Student: The target is a RES domain-containing protein: MRLYRIAPERFLANLSGRGASYHDGARWNDPGHPVLYFGTSASVAMLEMGNYIPDPRLVPKDFRLGIYDVQSSAVEKIGVDELADGWDLFPPPEHTRRLGTAFLSAARNLILLVPSTAAAGIDQVAVVNPLHPDMDNVSLIDIRARIYNPRLFQGIQ

The starting nanobody, numbered sequentially along its chain, is: QVQLVESGGGLVQSGDSLRLSCTASGRTVRYRGLGWYRQAPGKRRELVADIDSDGYTDYADSVKGRFTISRDNTKDTVYLQMNSLKPEDTAVYYCNARDDDGFMAYWGKGTQVTVSS

A model of the two together, with the target as the first chain:
């Protein structure tokens, strides 16, 4: 499986899961749970970031697309049809945090695949448990500098 | 949730200095990248200066040598020291805090800087 993350280049090798999401919580975790968030494609990673930094020309120069290889079958999934209304709202609702925290605490699987908020839940985000033994099978395999084609913006200001 | 409040904007003369501050409430900035952005009338928003959670900085070419970004994690605050101000620096300045390990980011409401000739 390939996973994708956009971050400053020197953070792409950091797989501890002890950043801002660990300290403050995020959509799929309560505070105090080591966690990593990835897109299941480069496009998903870009669109998820776009919910918060909507013009990619605003992204700092040191940001890179990290491409990761994951050799594990320890994967579970939640579909959109299993989620309550409002799962994709901001601020993140309690019920998605509870589901992700339960996944992290159970530690049976490495990856929870969840609907992405960016494409009506059609595409997926990967919630990864950095404390799972199969984390040893996750490796950064490539880094790409130019995330967006400049022609994307030729029709807008 | 993180709330960001900018301060220190105002009307100054060309060649003057100004210091902007942005303070986070509700959450610490320690594990976040911080940035200053600006938007002049009729222009799109642009990145001015960026400082990541490890303290590495970057600047727009138009402000290099004149502007300095810094952070004080004990006060949950990011600063922009603006020296040798020019009329073209006139804009609304926005603070941004972003998760270096996730997708989320937060914007302030902005503070006006006006530089007269």
């Amino acid at each position: 499986m390939r996973l994708y993350r956009i971050a400053p280049e020197r953070f792409l090798a950091n797989l501890s899961g002890r950043g801002a999401s660990y300290h403050d919580g995020a959509r799929w975790n309560d505070p105090g749970h080591p966690v990593l968030y990835f897109g299941t494609s480069a496009s998903v990673a870009m669109l998820e970031m776009g919910n918060y930094i909507p013009d990619p020309r605003l992204v700092p120069k040191d940001f890179r697309l990290g491409i990761y290889d994951v050799q594990s079958s320890a994967v579970e999934k939640i579909g959109v049809d299993e989620l309550a209304d409002g799962w994709d709202l901001f601020p993140p609702p309690e019920h998605t945090r509870r589901l992700g925290t339960a996944f992290l605490s159970a530690a049976r699987n490495l990856i929870l695949l969840v609907p992405s908020t960016a494409a009506a839940g059609i595409d997926q985000v990967a919630v990864v448990n950095p404390l799972h033994p199969d984390m040893d099978n996750v490796s950064l395999i490539d880094i790409r500098a130019r995330i967006y084609n400049p022609r994307l913006f030729q029709g807008i200001q | 949730q993180v709330q960001l409040v900018e301060s220190g904007g105002g009307l100054v003369q060309s060649g003057d200095s100004l210091r902007l501050s942005c303070t986070a409430s509700g959450r610490t900035v320690r594990y976040r990248g911080l940035g200053w952005y600006r938007q002049a009338p009729g222009k799109r928003r642009e990145l001015v200066a960026d400082i990541d959670s490890d303290g590495y900085t970057d600047y727009a070419d138009s402000v290099k040598g004149r502007f300095t970004i810094s952070r004080d994690n004990t006060k949950d605050t990011v600063y922009l020291q603006m020296n040798s101000l020019k009329p073209e620096d006139t804009a609304v300045y926005y603070c941004n805090a972003r998760d270096d390990d996730g997708f989320m980011a937060y914007w302030g409401k902005g503070t006006q800087v006006t530089v007269s000739s």

Tutor: All structures and effects on binding here are computed by a model, not measured.

Student: My budget covers only improvements. Does Asp52→Ala/Asp100→Glu/Met104→Pro qualify? In CDR2, Asp52 pairs with target Arg10 and touches Phe11, near Asp62. In CDR3, Asp100 contacts target Pro8 and Phe11, while Met104 meets Ala26, Tyr52 and Phe90.

Tutor: It doesn't; predicted binding falls sharply. The nanobody shifts, putting Pro104 against target Ile53 and Pro60 and Glu100 near the like-charged Asp24, while Ala52 loses the salt bridge. Proline may distort CDR3. The starting design remains the current lead.

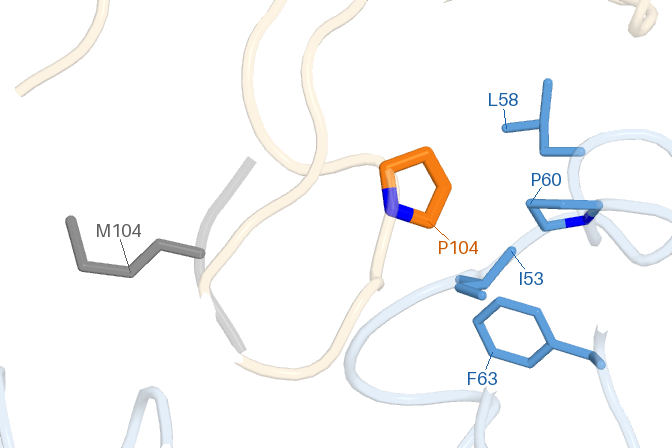
Met104→Pro near target Ile53 and Pro60, with the old binder overlaid on the new pose (old side chain gray, new orange, target blue). Dashes in these pictures mark polar contacts in a single prediction; the text counts only contacts that most of the models share.

Student: Gain, loss or no change from Arg27→Asn/Asp52→Gly/Tyr56→Leu? Arg27 in CDR1 touches target Asp24, and Asp52 and Tyr56 both meet target Arg10.

Tutor: A predicted gain, making this the current lead. Leu56 still rests on Arg10, while Asn27 and Gly52 hardly reach the target. Removing an acid near target Asp62 may outweigh the lost salt bridge, but no substitution can be credited alone.

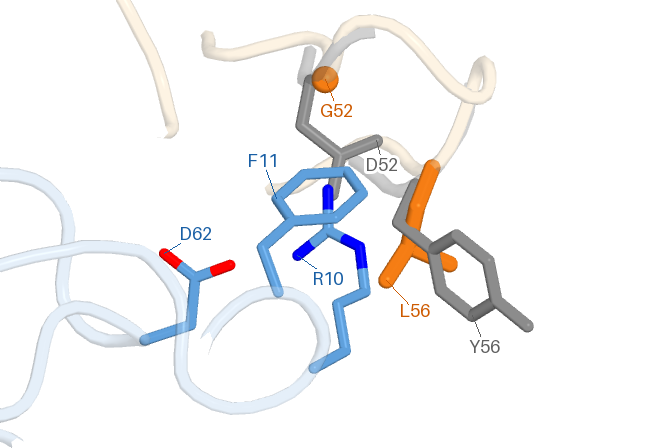
Asp52→Gly/Tyr56→Leu with target Arg10, Phe11 and Asp62.

Student: Is binding lost with Phe103→Lys/Ala105→Trp in CDR3? Phe103 sits among target Tyr37, Phe38, Ala45, Glu48, Tyr52 and Val125; Ala105 touches target Ile53.

Tutor: Yes, predicted binding declines. Lys103 hydrogen-bonds to target Ser21 but keeps only Tyr37 from that pocket. Trp105 spreads over target Met49, Tyr52, Pro60 and their neighbors, which apparently cannot compensate for losing a ring from a largely hydrophobic site.

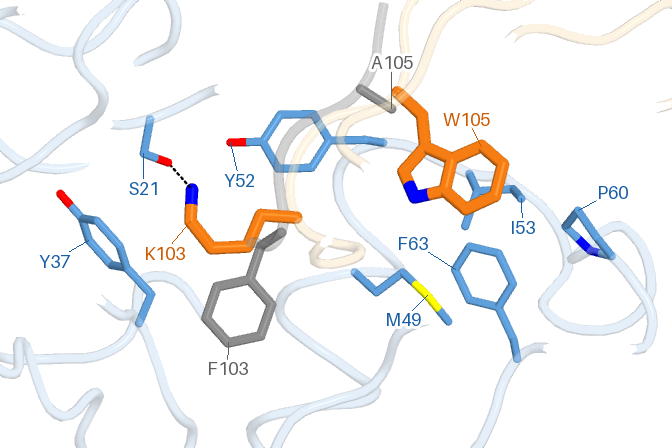
Phe103→Lys/Ala105→Trp with target Ser21, Tyr37, Met49 and Tyr52.

Student: Can you tell me whether Arg98→Glu/Asp99→Met improves affinity? In CDR3, Arg98 lies against target Pro60 and Phe63, and Asp99 against Ala20.

Tutor: No, predicted affinity drops steeply. Glu98 keeps Phe63 but loses Pro60, and Met99 moves to target Met49. Arginine's long side chain may be needed to span that surface.

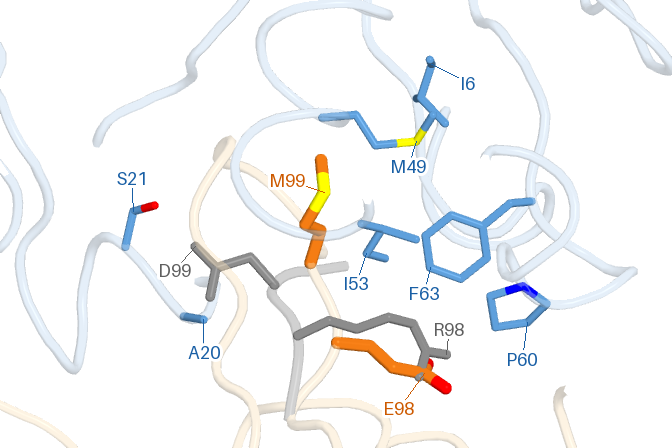
Arg98→Glu/Asp99→Met with target Ala20, Met49, Pro60 and Phe63.

Student: Should Ser53→Ala/Tyr59→Trp/Asp100→Ile be avoided? The CDR2 residues Ser53 and Tyr59 only graze target Phe11 and Lys61, respectively; Asp100 contacts Pro8 and Phe11.

Tutor: Yes, modelled binding drops heavily. Ala53 has no lasting contact and Trp59 stays peripheral. Ile100 adds target Ala7 and Phe63, though binder Phe103 loses Ala45. The contacts don't readily explain so large a fall.

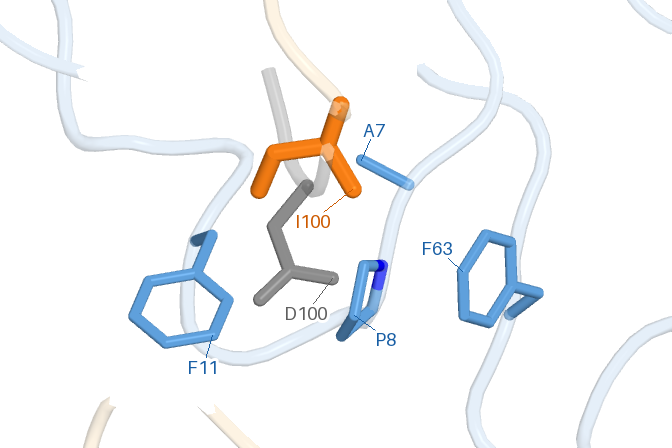
Asp100→Ile with target Ala7, Pro8, Phe11 and Phe63.

Student: I'm tempted to skip Asp100→Glu/Met104→Thr. Asp100 meets target Pro8 and Phe11, and Met104 reaches Ala26, Tyr52, Phe90 and Pro92. Would I miss a better binder?

Tutor: Yes, keep it; it is predicted to bind better and becomes the current lead. Glu100 holds the same partners, while Thr104 retains only Tyr52. The contacts don't explain the gain, but Glu100 also appeared in the first mutant, which casts more suspicion on the proline there.

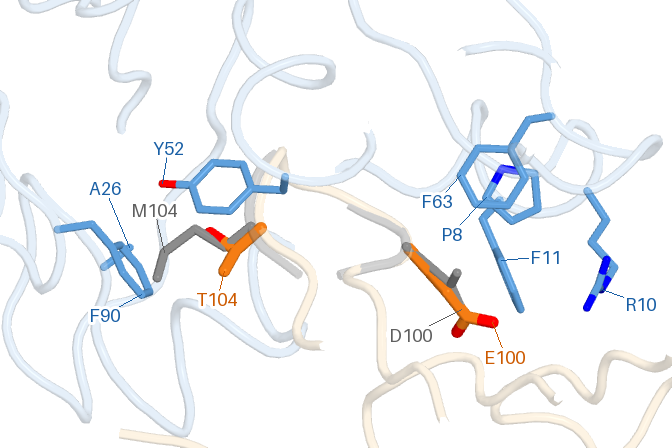
Asp100→Glu/Met104→Thr with target Pro8, Phe11, Tyr52 and Phe90.

Student: Does Tyr31→Asp/Asp99→Trp/Tyr106→Ala earn a place in my budget? Tyr31 in CDR1 rests on target His23. In CDR3, Asp99 brushes target Ala20, Ser21 and Phe63, and Tyr106 contacts Phe90.

Tutor: It doesn't; predicted binding is far weaker. No reliable binding arrangement emerges, so new contacts can't be assigned. Removing aromatic contacts while adding bulk at 99 could be too disruptive.

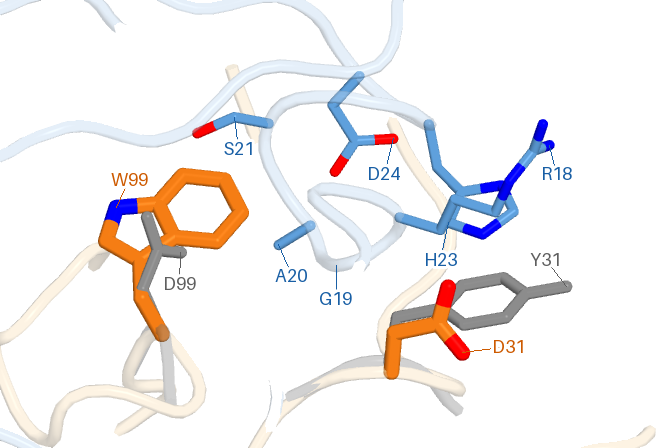
Tyr31→Asp/Asp99→Trp, overlaid on the earlier pose, near target Ala20, Ser21 and His23.

Student: Gain, loss or no change from Asp50→Glu/Arg98→Tyr/Thr104→Asp? Asp50 in CDR2 touches target Pro60 near Asp62, Arg98 spans Pro60 and Phe63, and Thr104 meets target Tyr52.

Tutor: A large predicted loss. Glu50 remains near the like charge, and Tyr98 loses Pro60. Asp104 hydrogen-bonds to Tyr52, but binder Phe103 loses that residue. The new bond probably cannot repay the lost packing.

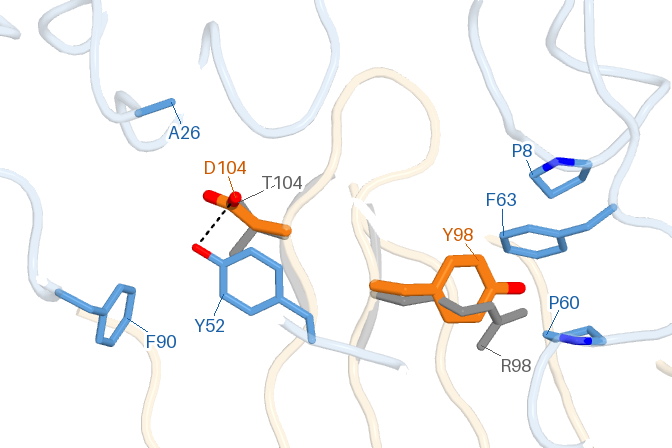
Arg98→Tyr/Thr104→Asp with target Tyr52, Pro60 and Phe63.

Student: Is binding lost with Leu56→Ile/Arg98→Tyr/Glu100→Ile? Leu56 touches target Arg10, Arg98 covers Pro60 and Phe63, and Glu100 meets Pro8 and Phe11.

Tutor: Yes, computed binding declines sharply. Both isoleucines preserve the old contacts, but Tyr98 again misses Pro60. The salt bridge to target Lys61 passes from binder Asp58 to Asp61. Tyr98 and Ile100 each featured in an earlier setback, so either could be responsible.

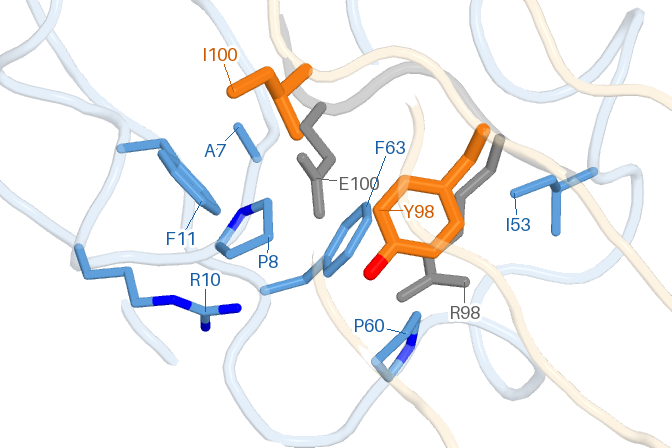
Arg98→Tyr/Glu100→Ile with target Pro8, Phe11, Pro60 and Phe63.

Student: Does Ser53→Val/Asp54→Glu improve affinity? In CDR2, Ser53 skims target Phe11, while Asp54 touches it and forms a salt bridge with Arg10.

Tutor: No, predicted affinity drops. Val53 only grazes Arg10, and Glu54 makes no persistent contact. The charge is unchanged, so the shorter aspartate may simply be better placed to pair with Arg10.

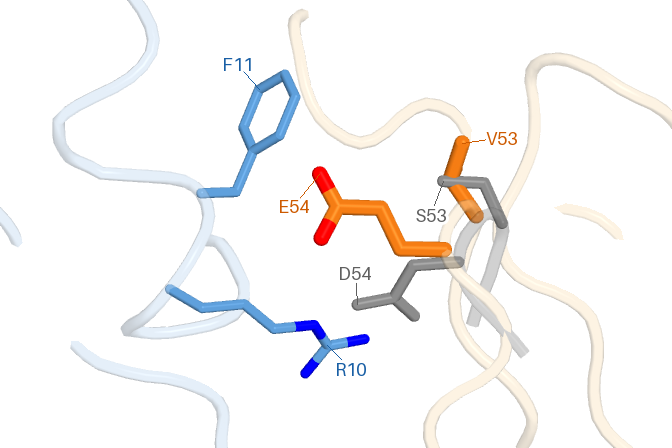
Ser53→Val/Asp54→Glu with target Arg10 and Phe11.

Student: Should I avoid Arg98→Val/Asp99→Ile/Phe103→Leu? Arg98 contacts target Pro60 and Phe63, Asp99 lightly touches the Ala20 region, and Phe103 fills the pocket around target Tyr37 and Phe38.

Tutor: Yes, expected binding falls a long way. Ile99 settles against Ala20, but Val98 loses Pro60 and Leu103 keeps only target Glu48. Hydrophobicity alone seems insufficient at 103; the pocket probably needs a ring's size and shape.

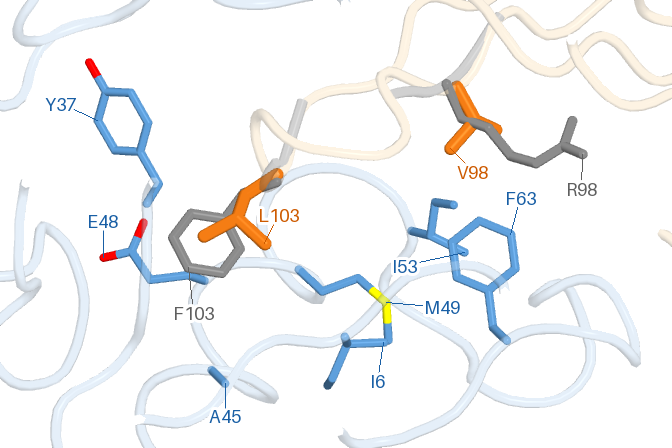
Arg98→Val/Phe103→Leu with target Tyr37, Glu48 and Phe63.

Student: Would dropping Asp50→Pro/Asp101→Glu/Tyr106→Leu mean missing a better binder? Asp50 touches target Pro60 near Asp62, Asp101 in CDR3 hydrogen-bonds to the target's Gly19 backbone, and Tyr106 meets Phe90.

Tutor: No, it is predicted to bind about the same, so the current lead stays. Pro50 keeps Pro60 without the charge repulsion, Glu101 hydrogen-bonds to target Arg5 and Asn14 instead, and Leu106 loses Phe90. These positions may be tolerant, or their effects may cancel.

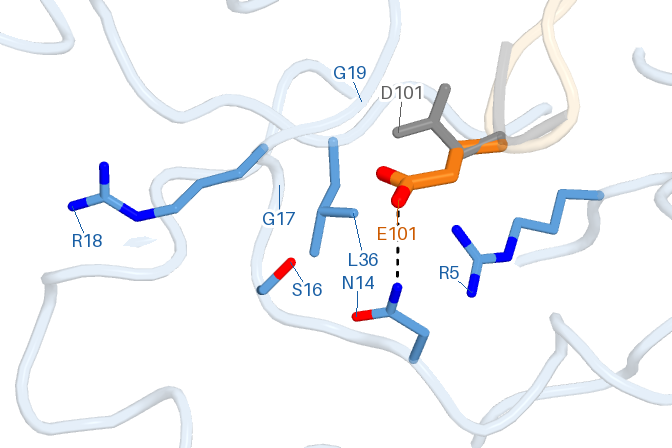
Asp101→Glu with target Arg5, Asn14 and Gly19.

Student: If I can afford only gains, does Asp99→Ile/Asp101→Asn/Phe103→Trp qualify? Asp99 skims target Ala20, Asp101 bonds to the Gly19 backbone, and Phe103 occupies its pocket.

Tutor: It doesn't; predicted binding goes down markedly. Ile99 contacts Ala20, and Asn101 loses the hydrogen bond. Trp103 adds target Gly39 and Met49 but gives up Tyr52. The larger ring may fit poorly, though either accompanying substitution could explain the loss.

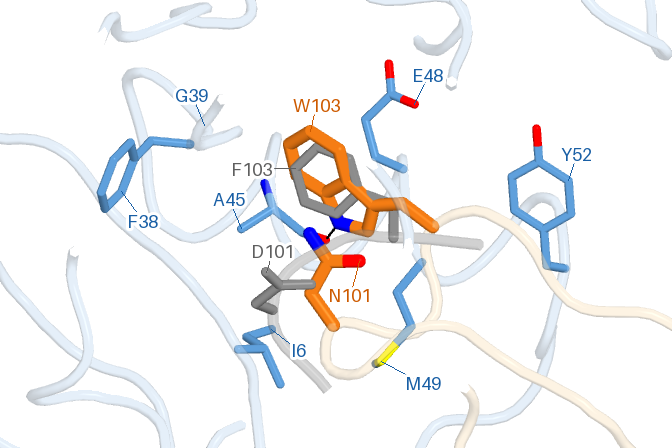
Asp101→Asn/Phe103→Trp with target Phe38, Gly39, Met49 and Tyr52.

Student: Gain, loss or no change from Tyr31→Thr/Glu100→Val? Tyr31 lies on target His23, and Glu100 on Pro8 and Phe11.

Tutor: A large predicted loss, with no dependable placement on the target. That also happened when Tyr31 became aspartate, so its ring may matter. Valine, like isoleucine, branches close to the backbone and might not suit position 100 either.

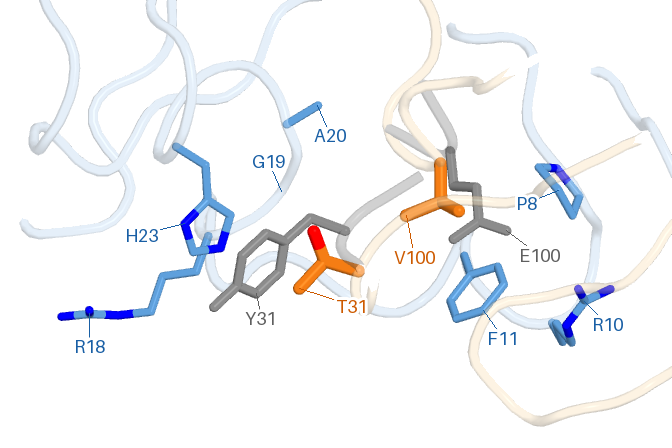
Tyr31→Thr/Glu100→Val with target Pro8, Phe11 and His23.

Student: Is binding lost with Phe103→Lys/Ala105→Glu? Phe103 sits in the pocket, and Ala105 touches target Ile53.

Tutor: Yes, predicted binding declines severely, and the complex has no trustworthy arrangement. Both substitutions bring charge to largely nonpolar surfaces. Lys103 did less harm alongside Trp105, whose broad packing may have cushioned the loss.

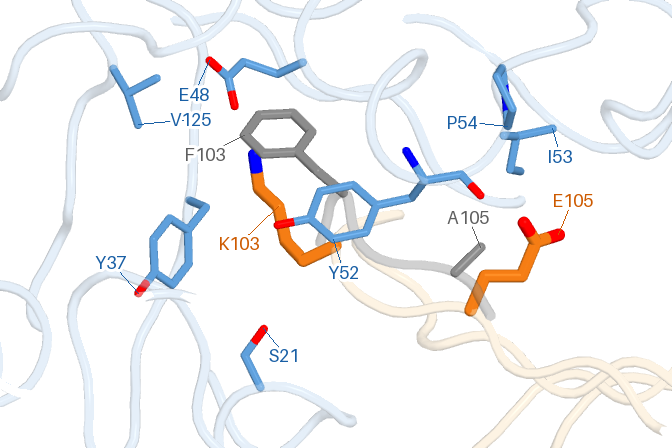
Phe103→Lys/Ala105→Glu with target Tyr37, Glu48, Tyr52 and Ile53.

Student: Tell me whether Arg32→Tyr/Gly52→Asp/Ala105→Ser improves affinity. Arg32 in CDR1 touches target Ala20 and pairs with Asp24, Gly52 scarcely reaches Arg10, and Ala105 meets Ile53.

Tutor: No, modelled affinity drops greatly. Tyr32 trades the salt bridge for a hydrogen bond, and Ser105 bonds to the target's Tyr52 backbone. Asp52 regains Arg10, along with the repulsion near Asp62. The new polar contacts may not offset that, especially as binder Arg98 loses Pro60 and Trp107 loses Leu58.

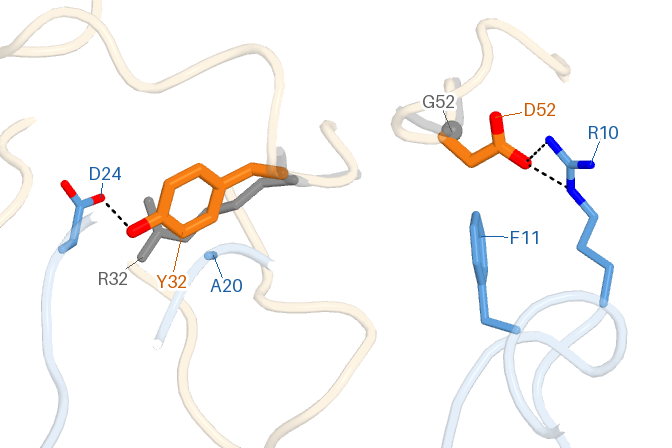
Arg32→Tyr/Gly52→Asp with target Arg10, Phe11, Ala20 and Asp24.

Student: Should Glu100→Tyr/Tyr106→Val be avoided? Glu100 contacts target Pro8 and Phe11, and Tyr106 contacts Phe90.

Tutor: Not necessarily; it is predicted to be roughly neutral, and the current lead stays. Tyr100 keeps both partners and adds target Phe63 and a backbone hydrogen bond with Arg5. Val106 loses Phe90. This suggests that position 100 needn't be acidic and that the Phe90 contact is dispensable.

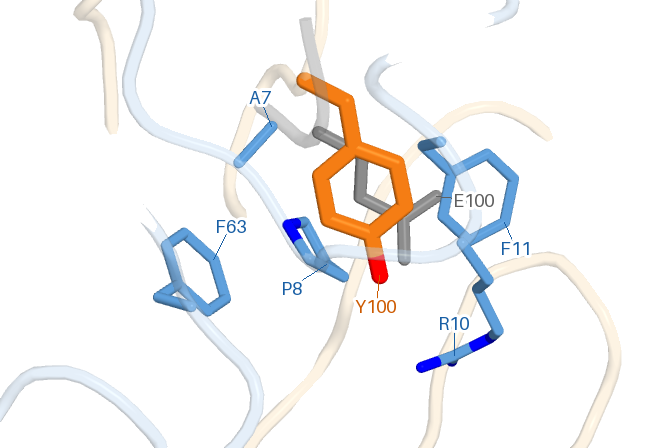
Glu100→Tyr with target Pro8, Phe11 and Phe63.

Student: I'm tempted to drop Asn27→Arg/Gly52→Ser/Thr104→Pro. Asn27 grazes target Asp24, Gly52 grazes Arg10, and Thr104 rests on target Tyr52. Would I miss a better binder?

Tutor: No, drop it; predicted binding is much weaker. Arg27 finds no stable partner and Ser52 stays marginal. Pro104 again lands on target Ile53 and Pro60 as the nanobody shifts, and binder Tyr31 and Arg32 lose His23 and Asp24. The repeated shift points to proline reshaping CDR3.

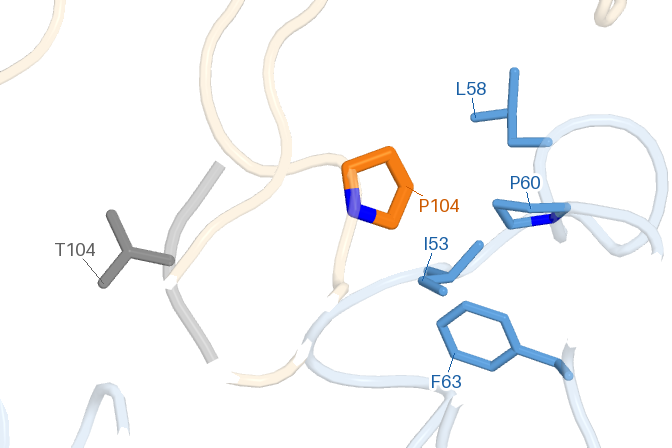
Thr104→Pro near target Ile53 and Pro60, with the old binder overlaid on the new pose.

Student: Which design is best overall?

Tutor: The current lead, carrying Arg27→Asn/Asp52→Gly/Tyr56→Leu and Asp100→Glu/Met104→Thr, is predicted to bind far better than the start: QVQLVESGGGLVQSGDSLRLSCTASGNTVRYRGLGWYRQAPGKRRELVADIGSDGLTDYADSVKGRFTISRDNTKDTVYLQMNSLKPEDTAVYYCNARDEDGFTAYWGKGTQVTVSS

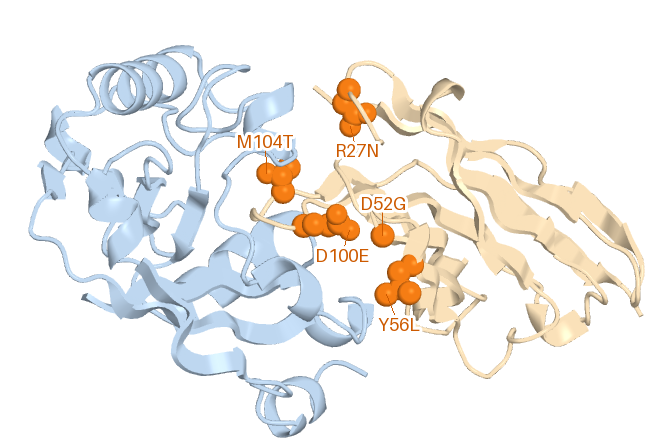
The final complex, with the target pale blue, the binder pale orange and side chains that differ from the start as orange spheres.

Student: What does this target want from a binder?

Tutor: The substitutions all came in groups, so individual preferences are inferences. The predictions favor Phe103 in the target's mostly hydrophobic pocket and Arg98 across target Pro60 and Phe63. They also favor Tyr31 against target His23, Arg32 paired with Asp24, and Asp54 paired with Arg10. The binder's framework residues Tyr37 and Trp107, never varied, hydrogen-bond to the target backbone and lie against its Leu58.

Around these, the best combination has glycine at binder position 52, leucine at 56, glutamate at 100, threonine at 104 and alanine at 105, with apparent latitude at 106. The predictions argue against proline at 104, isoleucine or valine at 100, bulky hydrophobic residues at 99, and any of the tried replacements for Arg98 or Phe103.